The starting design is a nanobody (VHH) that sits against a largely helical face of its target, a SAV-6107-like HEPN domain-containing protein from unclassified Candidatus Rokubacteria. All structures and outcomes here are computed predictions, untested by experiment.

Target: MRDRLRVVDRSLKDATVTAISDDLRFQTAYEAALQLATIVLAAAGYRSTAQRGHHWVAFEALAEILGPDHREVADYLQQAKDKRHRSHYDAVGEIAESEVKELVVEVRKLKSTVLGWLRQRYPRLAP

Starting design: EVQLVESGGGVVQPGGSLRLSCVASRIDFSEDGFAWYRQTPGNQRDWLATIRVGGWTYYADSVKGRFTVSRDNAKNTVYLQMNSLRPEDTALYYCRDKLYGYWGQGTLVTVSS

Backbone model:
Amino acid sequence: MRDRLRVVDRSLKDATVTAISDDLRFQTAYEAALQLATIVLAAAGYRSTAQRGHHWVAFEALAEILGPDHREVADYLQQAKDKRHRSHYDAVGEIAESEVKELVVEVRKLKSTVLGWLRQRYPRLAP
Amino acid sequence: EVQLVESGGGVVQPGGSLRLSCVASRIDFSEDGFAWYRQTPGNQRDWLATIRVGGWTYYADSVKGRFTVSRDNAKNTVYLQMNSLRPEDTALYYCRDKLYGYWGQGTLVTVSS
């Protein structure tokens, strides 16, 4: 739990470094989102797997575990997952700086939500 | 300070259409996403639709296929096209920006036979 939160904090900091490409900044912020979703899964007693599609399962679980108010951000993160994959293989999918900024803001909001949820439901796991 | 102003609400018969507008000022519009909500008396605001920076759209199940969100970055305006309106769509409709969470004042839509 705490090790994953340290990765989140480091990834959010690294995603603000403008000396590196926007694609790498997006990838880094995306990894923080995945870690936060994994924290929610683990705290609720689900096992994270290394199978293909575990990113999809992690983001679907956000809305199921945190509640329906989080369906929109879960769908957004599914789209971010797909956009990250496409940018690896196709110049058409290049990541704009505005999209990096948007993802960083959403991941910061998600971090606050997850920490609040942990403190309320699983206080021993909260930092 | 950010200002969001909705317009285009009114009275319409069931099955009719309306187009709502939300004009944003004092905001970097192209760097922000926007969402539409609605509220009936005594209830919380219900999320309806979102349009993100890259133009991607997301809809609540209750409005999929009937409502379309769009944006015009040159006019700092978000639109909600509402088709096949039903009496249960009667509500006060709000826009909200995603980055900062400001709300507009709302525009009233009444669907009555």

Numbering runs sequentially along each chain, without an antibody scheme. The binder's CDR2 supplies most of the contacts. Its R52 reaches the target's E72, Y76, E102 and E106, V53 lies against S98 and E102, and W56 and Y58 cover the stretch from D75 to K83. Framework W47 and CDR2's T50 both meet target E72. CDR1 contributes E31, and CDR3 contributes K98 and L99. Changes are always to the binder, and the residues they contact are the target's. Each design is built on the best so far, the baseline.

The first design is W56->Y + T57->K, in CDR2. W56 rests on Q79 and K83, while T57 has no lasting contact. Predicted affinity improves over the baseline. Y56 keeps both partners with a smaller, more polar ring, and K57 makes no steady contact either. The contacts don't explain the gain, and both changes carry forward.

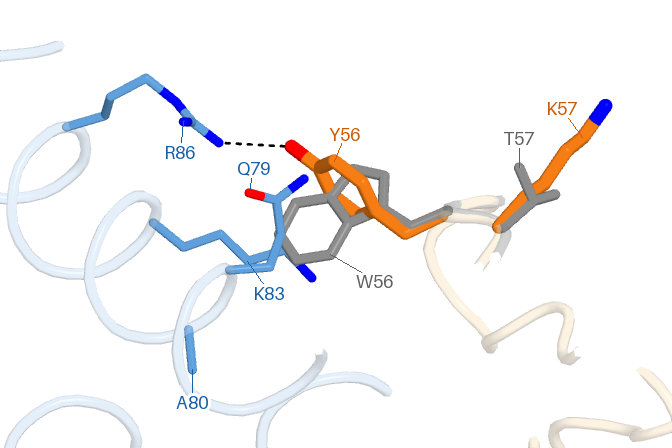
W56->Y + T57->K near target Q79, K83 and R86, with old side chains gray, new ones orange and target residues blue. In every panel, a dashed line is a polar contact in that particular model; the discussion ignores those that don't recur across predictions.

Next is G33->K + Y58->H. G33, in CDR1, grazes E102, and Y58 lies against D75 and Y76. The takeaway is that predicted binding deteriorates sharply. No reliable pose emerges. Lysine might complement the nearby acid, but it may not fit where glycine stood, and histidine could be a poor partner for D75 and Y76.

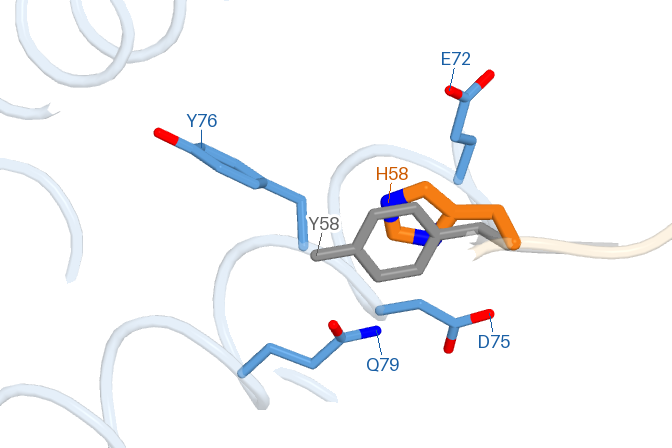
Y58->H beside target E72, D75, Y76 and Q79.

T50->I + Y56->T alters two CDR2 contacts, T50 against E72 and Y56 against Q79 and K83. For this pair, computed binding is far lower, and the binder cannot be placed with confidence. Isoleucine removes a hydroxyl beside a carboxylate, and threonine lacks the ring's reach, so either could be responsible.

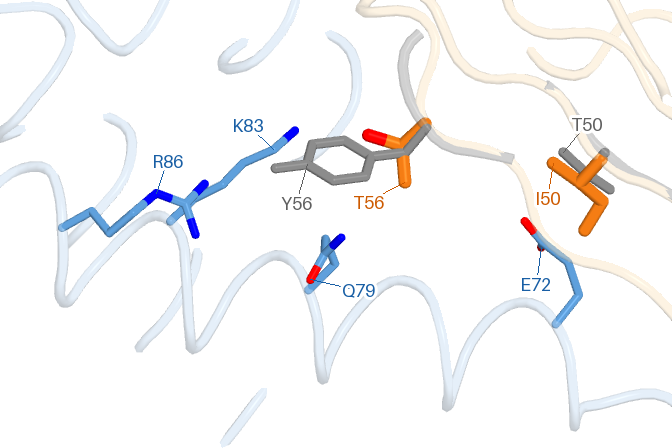
T50->I + Y56->T overlaid on the baseline pose, with target E72, Q79, K83 and R86.

In T50->K + G54->V, the outgoing threonine touches E72 and the CDR2 glycine just brushes E99. The modelled complex is likely much looser than the baseline's. Its arrangement is uncertain. Lysine has the charge to pair with E72 but may be too long here, while branched valine may strain a loop that previously had glycine's freedom.

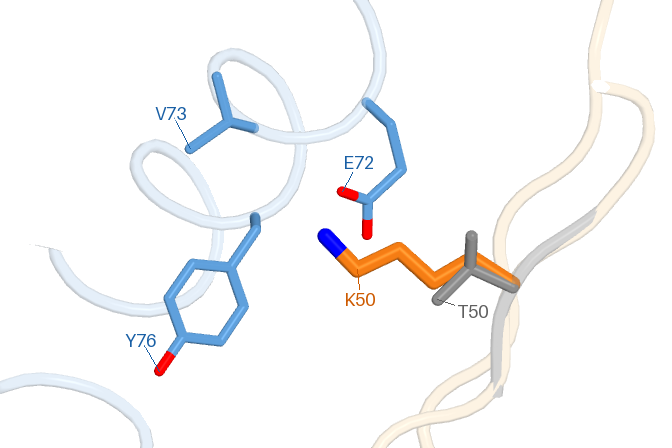
T50->K overlaid on the baseline pose, with target E72, V73 and Y76.

Y56->F + K98->Y replaces the tyrosine on Q79 and K83, along with the lysine that forms a salt bridge to E72 and a backbone hydrogen bond to K109. With these installed, the nanobody is expected to be a far inferior binder. There is no dependable pose. Losing a positive charge beside E72 is a plausible cause, though the missing hydroxyl at 56 could also matter.

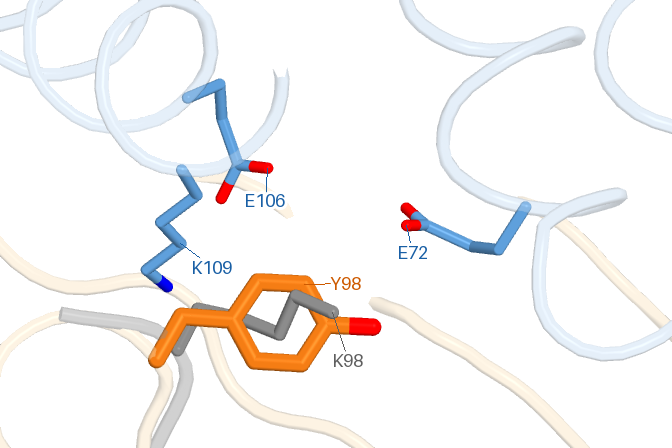
K98->Y overlaid on the baseline pose, with target E72, E106 and K109.

G33->F + R52->F puts phenylalanine at two positions. G33 only skims E102, whereas R52 forms salt bridges with E72, E102 and E106 and lies against Y76. This variant is predicted to bind much less strongly than the baseline, with no convincing placement. Phenylalanine offers those acids no hydrogen bond donor, and a ring at 33 may crowd the site.

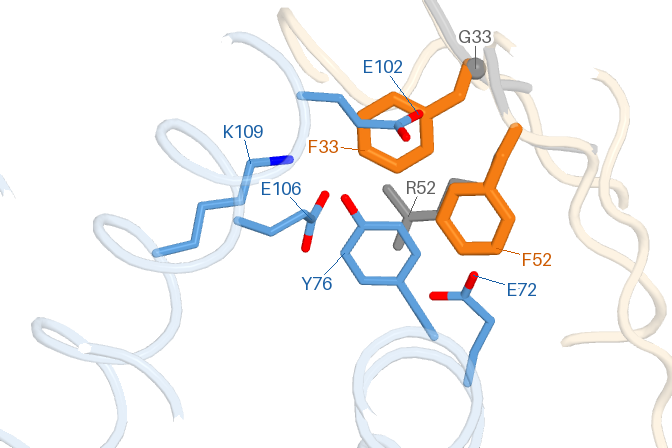
G33->F + R52->F overlaid on the baseline pose, with target E72, Y76, E102, E106 and K109.

The next design, K98->Q + L99->Q, works on CDR3, where K98 engages E72 and K109 and L99 rests on V105. Predicted affinity declines from the baseline. Q98 keeps the backbone hydrogen bond to K109 but loses the salt bridge, and Q99 hardly reaches V105. A charge pair and a hydrophobic contact fade together, and both may contribute.

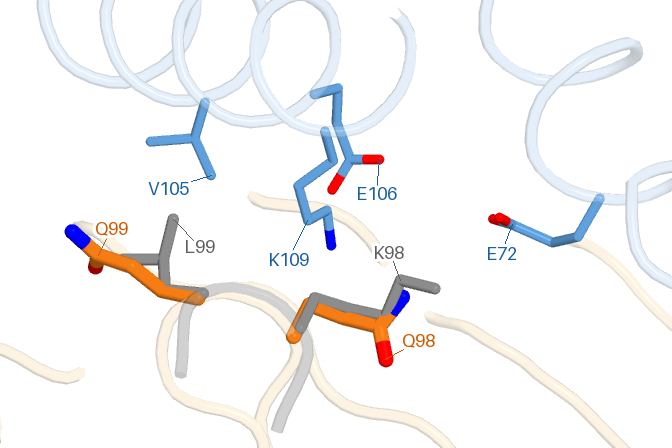
K98->Q + L99->Q with target E72, V105, E106 and K109.

E31->D shortens the CDR1 acid that sits against S98. The upshot is that computed binding holds about steady. D31 stays on S98 and adds a salt bridge to K101. That pair brings no evident gain, perhaps because water competes for exposed charges. The baseline keeps E31.

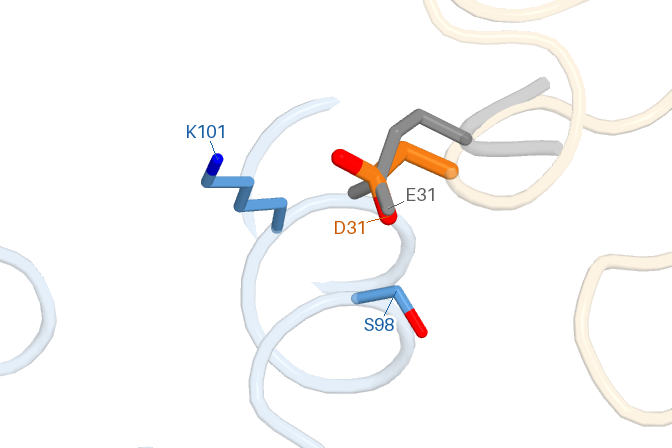
E31->D with target S98 and K101.

G54->Y + L99->G adds bulk where glycine grazes E99 and strips the side chain that lies on V105. Modelled binding is much lower for this pair, and no pose is trustworthy. Glycine cannot cover V105 as leucine does, and tyrosine may be too large for the CDR2 loop.

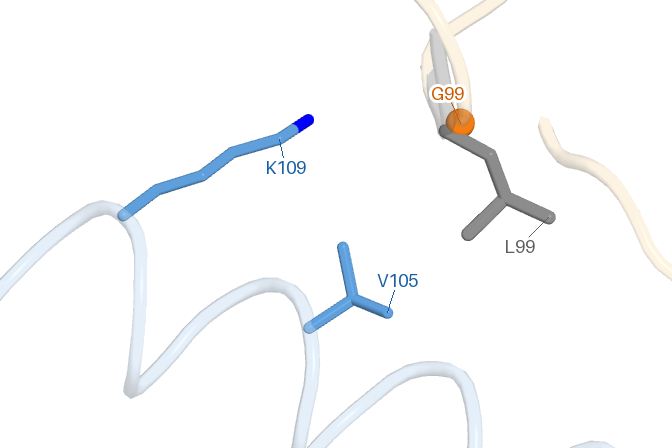
L99->G overlaid on the baseline pose, with target V105 and K109.

G54->S + Y58->N changes the same glycine near E99, together with the tyrosine on D75 and Y76. The predicted complex is likely tighter than the baseline's. S54 lightly touches K83 and E99, N58 hydrogen bonds to D75, and Y56 loses its contact with K83. Small polar groups may suit this charged surface, although the two effects cannot be separated. Both changes join the baseline.

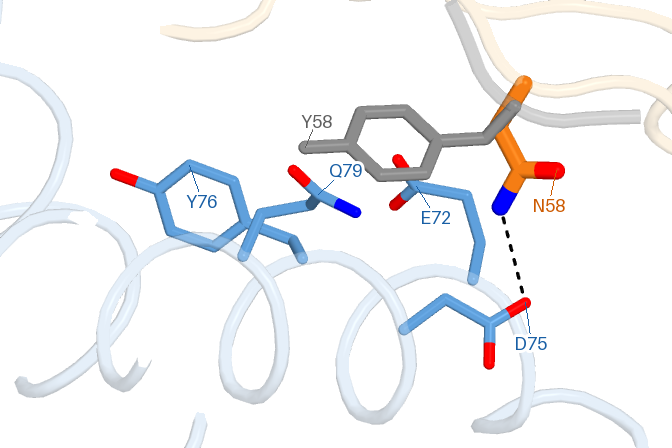
Y58->N with target E72, D75, Y76 and Q79.

S54->K + N58->H revisits those positions, replacing the serine near K83 and E99 and the asparagine bonded to D75. The resulting nanobody is expected to be a much poorer binder. Its position on the target is unresolved. Lysine could be repelled by K83, and histidine may not reproduce the amide's bond. Both designs containing H58 fare badly, but each carries a second change.

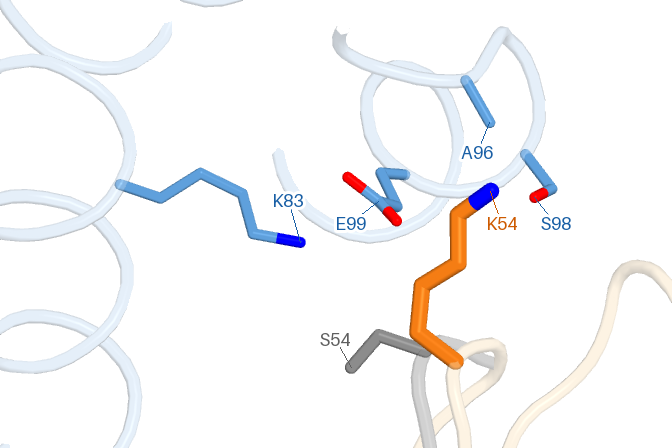
S54->K overlaid on the baseline pose, with target K83, A96, S98 and E99.

G33->N + R52->P replaces the glycine at the edge of E102 and the arginine spanning E72, Y76, E102 and E106. In the prediction, this variant seems to bind far less strongly, and it finds no credible pose. Proline cannot span that site and may distort the CDR2 backbone. Asparagine's share of the loss is unknown.

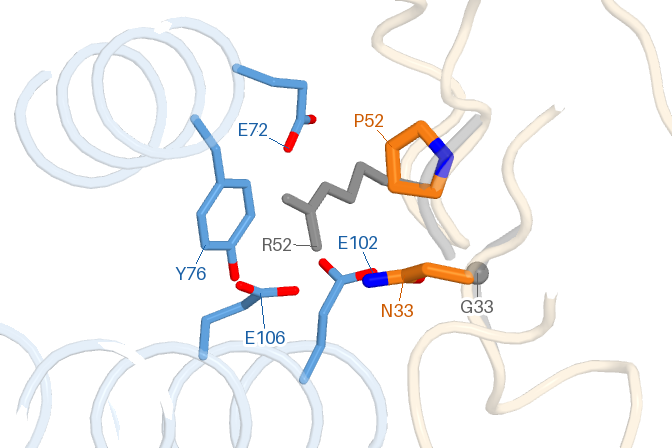
G33->N + R52->P overlaid on the baseline pose, with target E72, Y76, E102 and E106.

E31->I puts a hydrophobic side chain in place of the acid on S98. Predicted affinity falls far below the baseline. I31 still touches S98, but in CDR3 L99 loses a contact with target K101, and K98 is no longer close to the like charge of K109. These shifts don't readily explain so large a drop. Since aspartate is tolerated, the position probably favors an acidic or at least polar group.

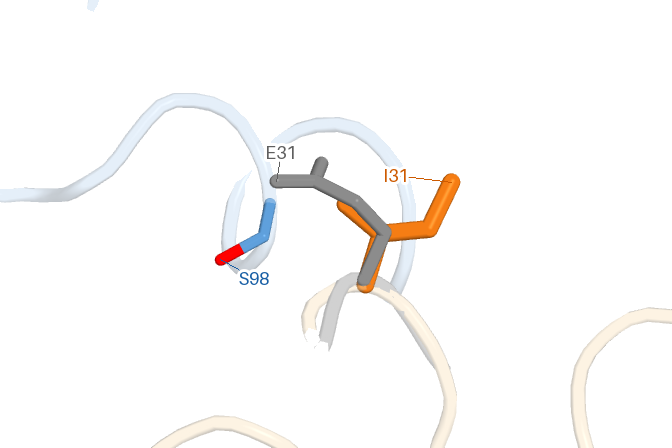
E31->I with target S98.

R52->Y + Y100->D exchanges the arginine among the three glutamates and a CDR3 tyrosine that just reaches K101. The takeaway is a steep deterioration in computed binding. Y52 hydrogen bonds to E72 and lies on Y76 and E102, but no longer reaches E106. D100 has no stable partner. T50 trades packing on E72 for a hydrogen bond, N58 settles against D75, and L99 leaves K101. Reduced coverage at 52 or an extra acid near an acidic face could each be costly.

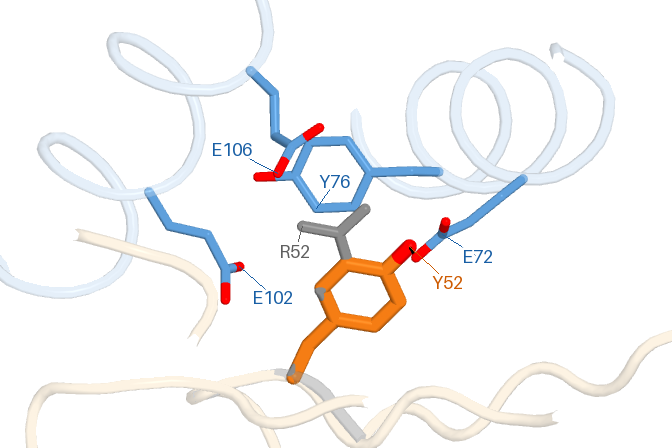
R52->Y with target E72, Y76, E102 and E106.

R52->W changes only the arginine, with its three salt bridges and its contact with Y76. Predicted binding is higher than the baseline's. W52 packs against all four of the same residues without any salt bridge. W47 and T50 now hydrogen bond to E72, and N58 moves its hydrogen bond from D75 to the E72 backbone. The broad indole probably fills the site well while its neighbors satisfy E72, so a positive charge is not required here. W52 carries forward.

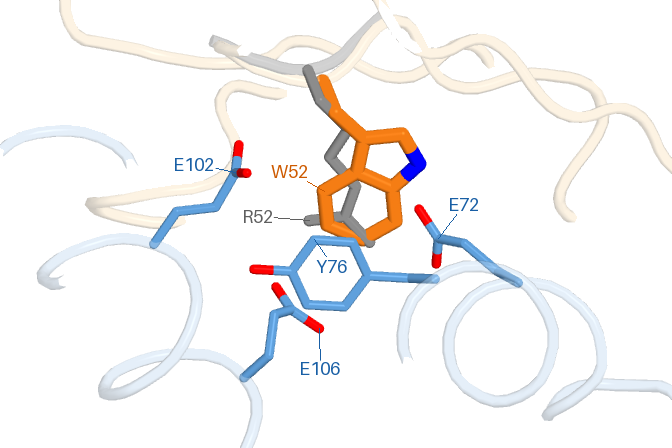
R52->W with target E72, Y76, E102 and E106.

S54->N + N58->K starts from a baseline in which S54 rests on E99 and N58 touches D75 while bonding to the E72 backbone. The modelled complex is likely far looser, with no well-defined pose. Lysine could complement D75 but may overshoot the short contact that asparagine makes, and position 54 may have little room beyond serine.

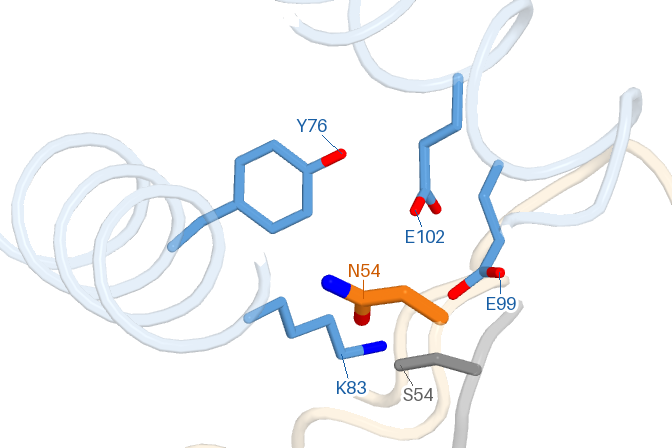
S54->N with target Y76, K83, E99 and E102.

Y56->F + K98->M replaces the tyrosine on Q79 and a lysine that now bridges both E72 and E106, with its backbone bond to K109 intact. With these in place, the nanobody is predicted to be a markedly inferior binder, and its pose is unreliable. Methionine has similar length but no charge for the two acids. F56 appears only alongside a change at 98, so its own effect remains unknown.

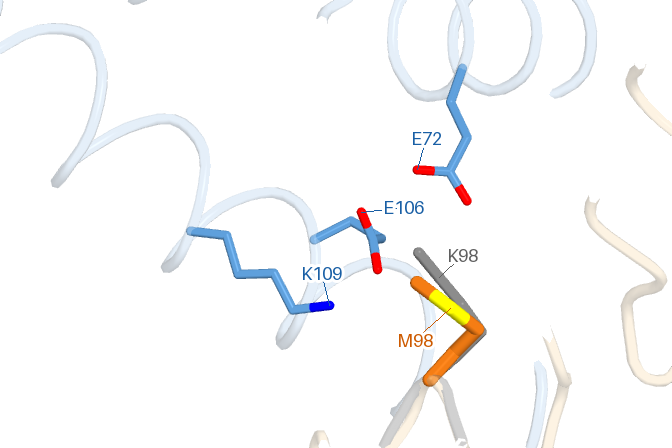
K98->M overlaid on the baseline pose, with target E72, E106 and K109.

The best design overall carries R52->W + G54->S + W56->Y + T57->K + Y58->N, all in CDR2. It is predicted to bind far better than the start, and its interface is modelled with confidence.

Final design: EVQLVESGGGVVQPGGSLRLSCVASRIDFSEDGFAWYRQTPGNQRDWLATIWVSGYKNYADSVKGRFTVSRDNAKNTVYLQMNSLRPEDTALYYCRDKLYGYWGQGTLVTVSS

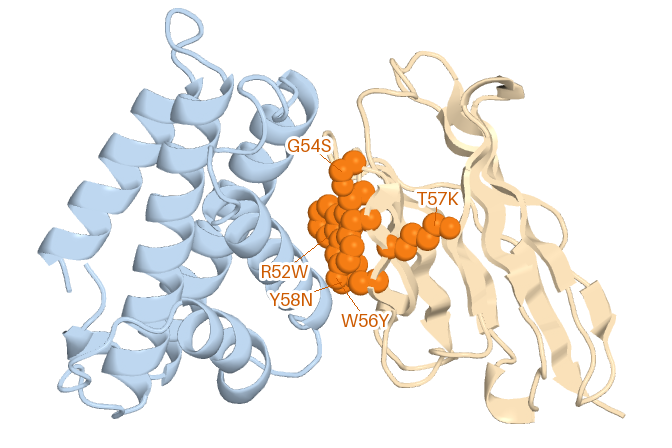
The whole final complex, with the target pale blue, the binder pale orange and side chains that differ from the start as orange spheres.

The predictions favor a binder that covers the target's E72, Y76, E102 and E106 with a broad side chain and surrounds E72 with hydrogen bond donors. Tryptophan at binder position 52 is the only change shown to help on its own, and it is supported by W47, T50 and N58 around E72. The favored arrangement also keeps a positive K98 for E72 and E106, hydrophobic L99 on K101 and V105, and V53 against S98, E99 and E102. Around these, it has a small serine at 54, tyrosine at 56 over Q79, and either acid at 31 beside S98.

The clearest thing to avoid is isoleucine at 31. Designs also fare worse in the predictions when they replace G33 or T50, go larger than serine at 54, put phenylalanine, tyrosine or proline at 52, use threonine or phenylalanine at 56 or histidine or lysine at 58, neutralize K98, or give up L99. Those warnings come from paired changes and are less certain individually. Although the target face is acidic, every design that adds lysine at a contacting position is predicted to bind far worse, which suggests that fit and hydrogen bond geometry matter more than added positive charge.